# Substitutions in an antibody Fv against methylated-DNA--protein-cysteine methyltransferase

Target, from Sordariomycetes: MTVTKSTSTIPSRSIPLPSPLQTSARGTPFERSVWALTCQIPPGSFSTYAILAARLKSSPRAVGNALRRNPFAPAVPCHRVVATGGTLGGFKGKIARRDGEGITLQEKRTLLRKEGVKFDAVSGKVLGTPFTAFV

Starting Fv: VH: EVQLQQSGPELVKPGASVKMSCKASGYTFTDRKIHWVKQKPGQGLEWIGYIDPDNGNTKYNEKFKGKATLTSDKSSSTAYMELSSLASEDSAVYYCARERGEFSIYYWGQGTLVTVSA VL: NIMMTQSPSSLAVSAGEKVTMSCKSSQSLYNSTLLIDMLAWYQQKPGQSPKLLIYWGSIRASGVPDRFTGSGSGTDFTLTISSVQAEDLAVYYCHQNYSGHTFGGGTKLEIK

The site on the target was mostly loops, including Arg26 and the largely nonpolar stretch from Pro71 to Ala75, along with the helical residues Arg69, Glu107, Thr110, Leu111 and Glu115. The starting heavy chain formed salt bridges with target Arg26, Arg69 and Glu107, while the light chain lay against Pro74, Ala75 and the surface around Leu111.

Binder residues are labelled heavy or light, and numbering is sequential along each chain. All structures and outcomes here were computed, and none was measured experimentally. Each trial started from the parent sequence, the best design at that point, and was compared with it.

## Trial 1: heavy Gly26Asn

The binder was changed by heavy Gly26Asn in CDR-H1, with no net effect on predicted binding. The glycine had only grazed target Arg98 and Asp99, and the asparagine found no consistent partner. The parent sequence was kept.

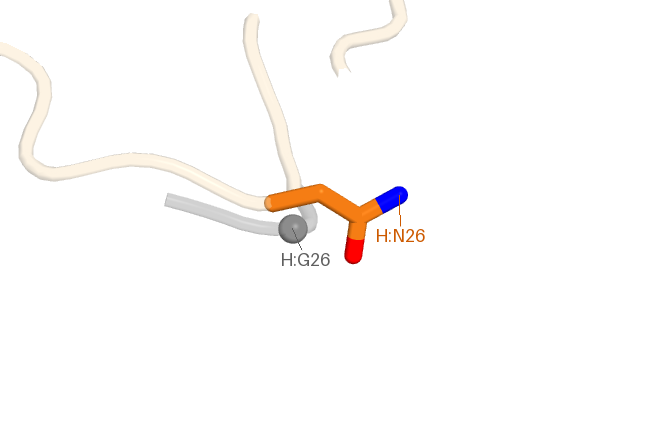
Heavy Gly26Asn, with no target residue near enough to draw; close-ups show the old side chain in gray, the new in orange and target residues in blue. Only one of the repeated predictions is pictured each time, with dashes for its possible hydrogen bonds; only those that persist from model to model count as bonds in the text.

## Trial 2: light Trp56Tyr

For light Trp56Tyr in CDR-L2, predicted binding was flat. The tryptophan had rested on target Pro74, Glu107 and Leu111. The tyrosine kept Pro74 and Leu111 and traded the Glu107 contact for a hydrogen bond to the Ala73 backbone. Either aromatic seemed to suit this patch, and tryptophan stayed.

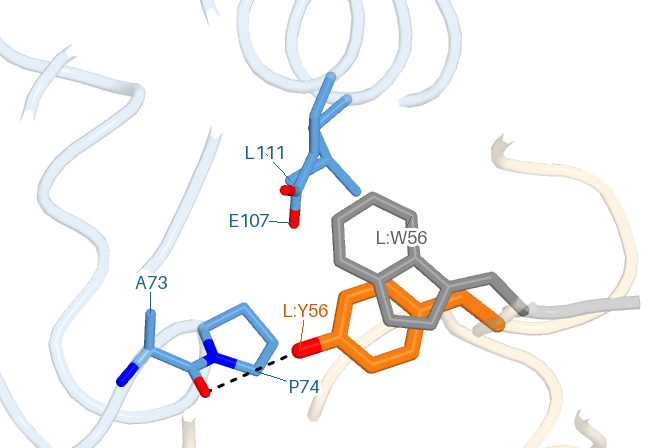
Light Trp56Tyr with target Ala73, Pro74, Glu107 and Leu111.

## Trial 3: heavy Asp54Glu and light Leu35Ile

With heavy Asp54Glu and light Leu35Ile, the modelled complex seemed about as tightly bound. In CDR-H2, the longer acid added a salt bridge to its contact with target Arg26. In CDR-L1, the isoleucine kept target Glu115 and also reached Pro43 and Lys114. The extra contacts brought no clear benefit, and neither substitution was retained.

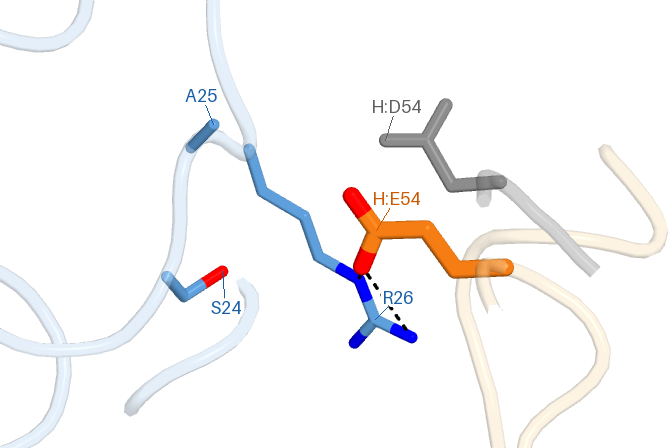
Heavy Asp54Glu with target Ser24, Ala25 and Arg26.

## Trial 4: heavy Gly101Leu

Heavy Gly101Leu in CDR-H3 produced tighter predicted binding. The glycine had brushed target Pro71 and Ala73, and the leucine made similarly faint contact with Ala73, Glu101, Gly102, Ile103 and Glu107. Heavy Asp31 lost its salt bridge to target Arg69, and heavy Phe103 came off target Ala73 and Pro74.

These contacts did not explain the gain, though leucine may have filled space or restrained a flexible loop. The substitution entered the parent sequence.

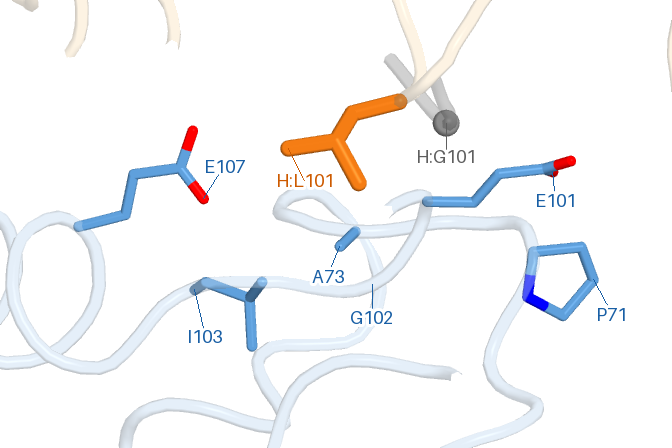
Heavy Gly101Leu with target Pro71, Ala73, Glu101, Gly102, Ile103 and Glu107.

## Trial 5: heavy Arg32Leu

Heavy Arg32Leu in CDR-H1 gave much weaker predicted binding. The arginine had lain against target Pro71, whereas the leucine only skimmed Arg26, Pro71 and Gly100. The Fv shifted, bringing heavy Leu101 onto target Ile103 while heavy Glu102 stopped packing against target Ala73. A shorter, branched, wholly nonpolar side chain may have been unable to support the original arrangement. Arginine was kept.

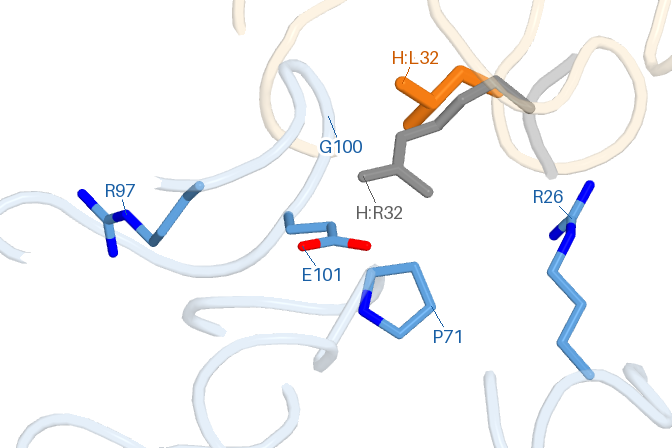
Heavy Arg32Leu with target Arg26, Pro71, Arg97, Gly100 and Glu101.

## Trial 6: heavy Asp52His and heavy Arg100Gln

The binder was changed by heavy Asp52His and heavy Arg100Gln, and a large impairment of predicted binding followed. Heavy Asp52 in CDR-H2 had formed a salt bridge with target Arg26. Heavy Arg100 in CDR-H3 had formed one with target Glu107, besides touching Glu101 and hydrogen bonding to the Gly102 backbone.

The variant could not be placed reliably on the target, so its contacts were unknown. Loss of charge pairing was a plausible cause, but neither substitution could be blamed individually. Both were dropped.

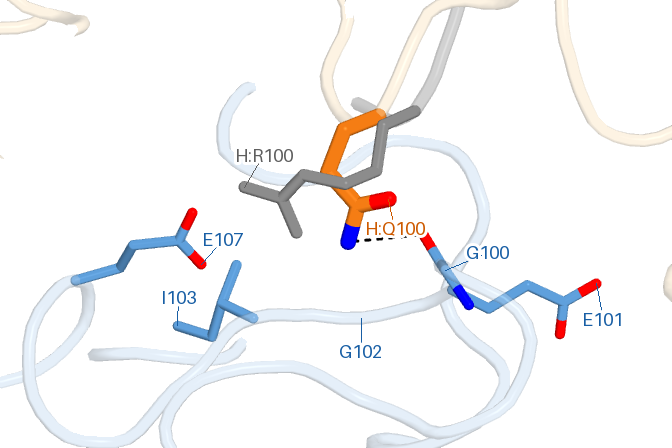
Heavy Arg100Gln with target Gly100, Glu101, Gly102, Ile103 and Glu107.

## Trial 7: heavy Arg32Tyr and heavy Glu102Leu

The prediction for heavy Arg32Tyr with heavy Glu102Leu was that binding stayed flat. The tyrosine gave up packing against target Pro71 for glancing contact with Arg26, Gly100 and Glu101. The leucine in CDR-H3 lost target Phe72 but kept both the packing and the backbone-to-backbone hydrogen bond with Ala73, a bond that needs no particular side chain. The parent sequence was unchanged.

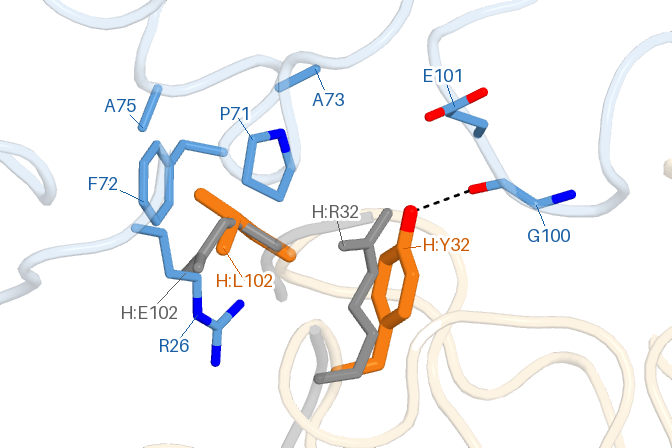
Heavy Glu102Leu and heavy Arg32Tyr with target Arg26, Pro71, Phe72, Ala73, Gly100 and Glu101.

## Trial 8: heavy Asp31Phe and light Asn31Gln

With heavy Asp31Phe and light Asn31Gln, the modelled complex seemed more tightly bound. In CDR-H1, the aspartate had been only loosely in touch with target Arg26, Arg69 and Pro71. The phenylalanine packed against them all, and its backbone hydrogen bonded to Arg26. In CDR-L1, the longer glutamine turned a marginal contact with target Leu17 into steady packing.

Aromatic rings sit well against arginine and proline, and the aspartate's salt bridge had already gone, so removing that charge probably cost little. The credit could not be divided, and both substitutions were carried forward.

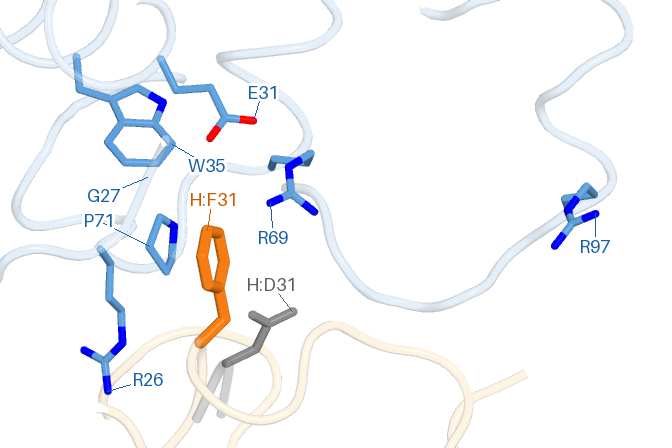
Heavy Asp31Phe among target residues including Arg26, Arg69 and Pro71.

## Trial 9: light Ile36Leu

The light Ile36Leu variant's predicted affinity rose above that of the parent sequence. This CDR-L1 isoleucine had scarcely reached target Pro74 and Leu111, while the leucine settled against Leu111 and Lys114. Heavy Phe103 also exchanged target Pro74 for Leu17. Moving the side-chain branch farther from the backbone may have improved the fit against the helix. The substitution was adopted.

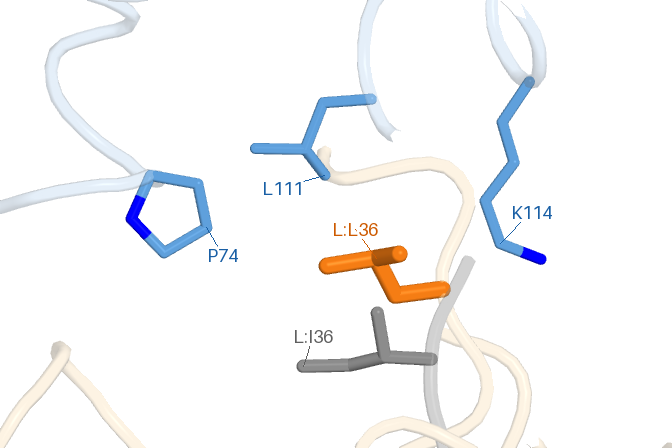
Light Ile36Leu with target Pro74, Leu111 and Lys114.

## Trial 10: heavy Asp54Glu

Heavy Asp54Glu, now alone, left predicted binding essentially unaltered. The aspartate already touched target Arg26 and hydrogen bonded to Ser24 and the Ala25 backbone. The glutamate kept these contacts, adding a salt bridge to Arg26 and a hydrogen bond to its backbone. Since heavy Asp52 already paired with that arginine, another bridge may have been worth little. Aspartate stayed.

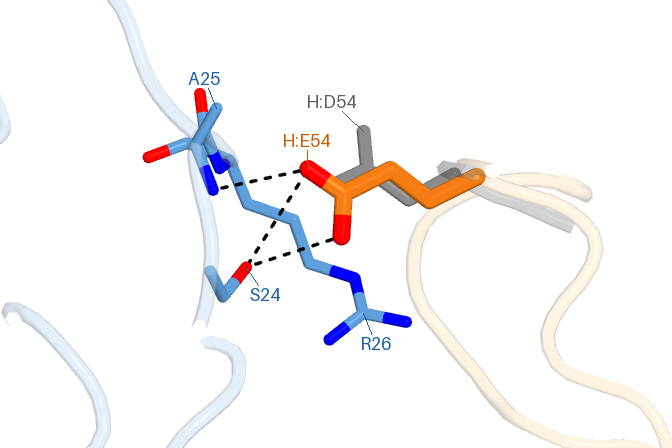
Heavy Asp54Glu with target Ser24, Ala25 and Arg26.

## Trial 11: heavy Arg32Tyr

Changing the binder by heavy Arg32Tyr alone had no net effect on predicted binding. The tyrosine lost the arginine's hydrogen bond to the target Pro71 backbone but still leaned on Pro71 and reached Glu101. Arginine and tyrosine are both long and polar at the tip, which might explain why they were tolerated where leucine was not. The parent sequence was kept.

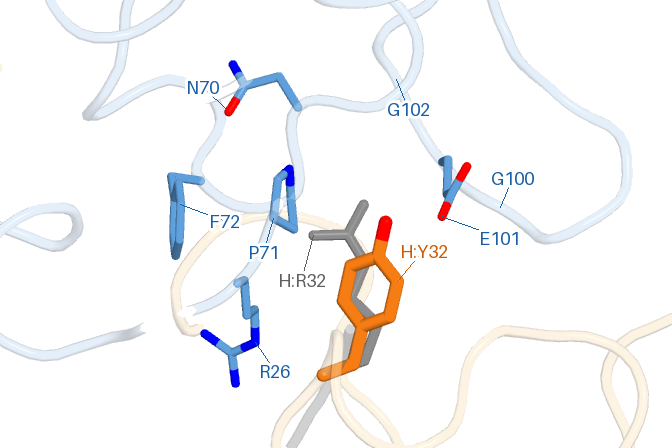
Heavy Arg32Tyr among target residues including Arg26, Pro71 and Glu101.

## Trial 12: light Tyr98Ser

For light Tyr98Ser in CDR-L3, computed binding was flat. Neither residue held a lasting contact with the target, and heavy Phe103 lost target Leu17 without evident cost. The substitution was set aside.

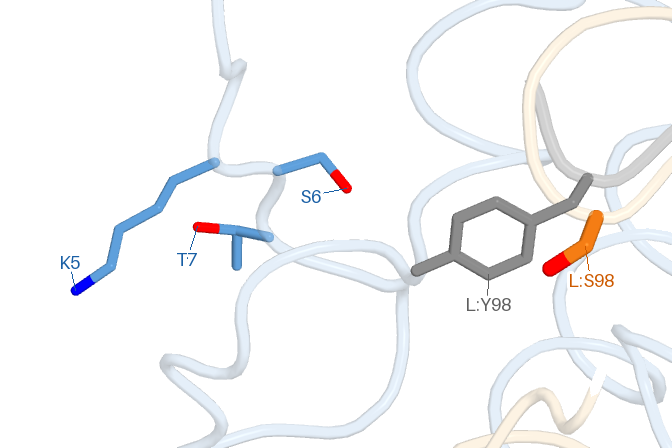
Light Tyr98Ser with target Lys5, Ser6 and Thr7.

## Trial 13: heavy Lys59Gln

With heavy Lys59Gln in CDR-H2, the modelled complex seemed about as tightly bound. Neither side chain engaged the target consistently, which suggested that this charge mattered little. Lysine remained.

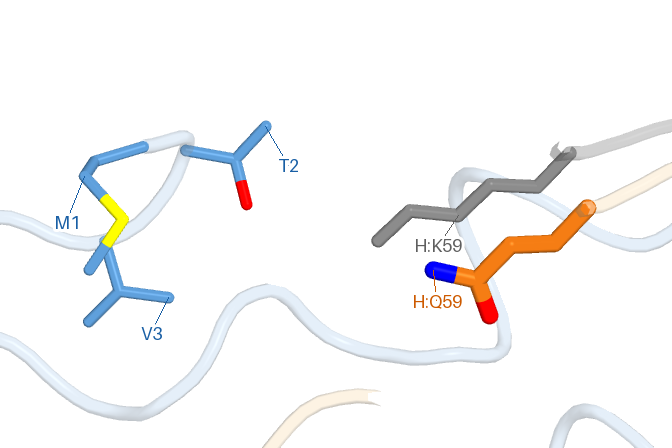
Heavy Lys59Gln with target Met1, Thr2 and Val3.

## Trial 14: heavy Ile105Leu and light Leu34Tyr

With heavy Ile105Leu and light Leu34Tyr, expected affinity stayed roughly level with the parent sequence. Heavy position 105 in CDR-H3 had no stable target partner before or after. In CDR-L1, the tyrosine kept target Ala75 and exchanged Leu17 for Pro74. The Fv moved, gaining heavy-chain contacts with target Asp99 while light Trp56 left target Pro74. Gains and losses may have cancelled, and neither substitution was kept.

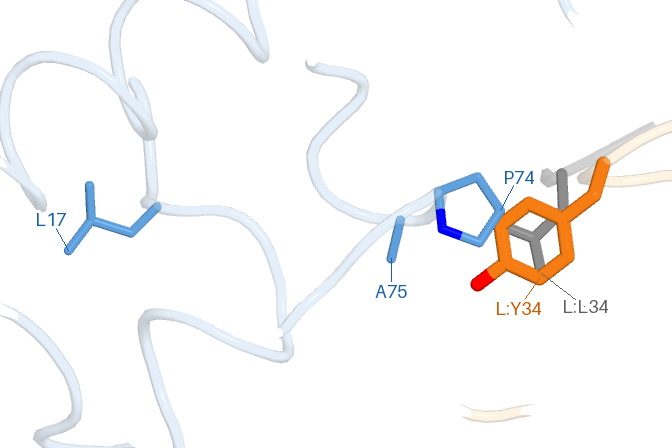
Light Leu34Tyr with target Leu17, Pro74 and Ala75.

## Trial 15: heavy Thr30Asp and heavy Lys59Ser

Heavy Thr30Asp with heavy Lys59Ser produced essentially unaltered predicted binding. Heavy position 30 in CDR-H1 hydrogen bonded to target Arg26 through its backbone with either side chain. The serine, like the lysine, made no persistent target contact. The parent sequence stood.

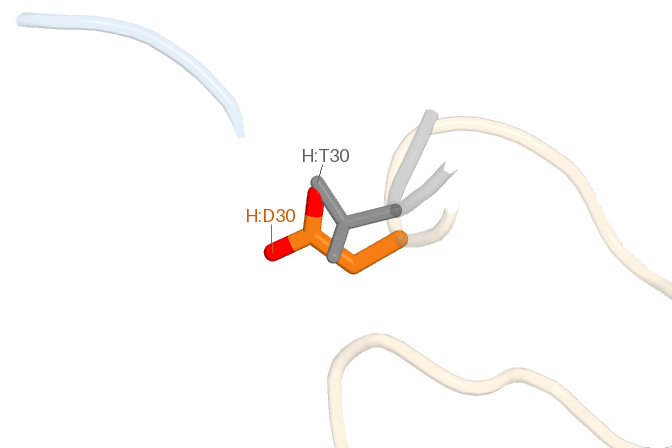
Heavy Thr30Asp, with no target residue near enough to draw.

## The design with heavy Asp31Phe and Gly101Leu, light Asn31Gln and Ile36Leu

The best design overall came from trial 9: VH: EVQLQQSGPELVKPGASVKMSCKASGYTFTFRKIHWVKQKPGQGLEWIGYIDPDNGNTKYNEKFKGKATLTSDKSSSTAYMELSSLASEDSAVYYCARERLEFSIYYWGQGTLVTVSA VL: NIMMTQSPSSLAVSAGEKVTMSCKSSQSLYQSTLLLDMLAWYQQKPGQSPKLLIYWGSIRASGVPDRFTGSGSGTDFTLTISSVQAEDLAVYYCHQNYSGHTFGGGTKLEIK

It was predicted to bind far better than the starting Fv, with moderate confidence in the modelled interface.

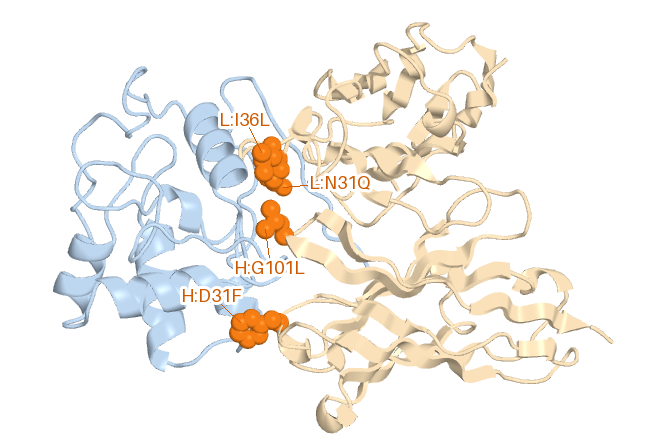
The final complex, with the target in pale blue, the binder in pale orange and side chains that differ from the start as orange spheres.

## What this target wanted from a binder

The predictions favored keeping acidic heavy Asp52 opposite target Arg26 and basic heavy Arg100 opposite target Glu107, which also hydrogen bonded to light Tyr55. Either acid served at heavy 54, while heavy 30 and 102 bonded through their backbones and tolerated the replacements tried.

Around these polar contacts, the predictions favored leucine at heavy 101, leucine at light 36 against target Leu111 and Lys114, and, as a pair, heavy Phe31 against target Arg26, Arg69 and Pro71 with light Gln31 against target Leu17. Either tryptophan or tyrosine at light 56 covered target Pro74 and Leu111, and heavy 32 accepted arginine or tyrosine.

The changes to avoid were leucine at heavy 32 and the joint removal of the charges at heavy 52 and 100. Substitutions that remained out of steady contact, at heavy 26, 59 and 105 and light 98, offered no predicted gain.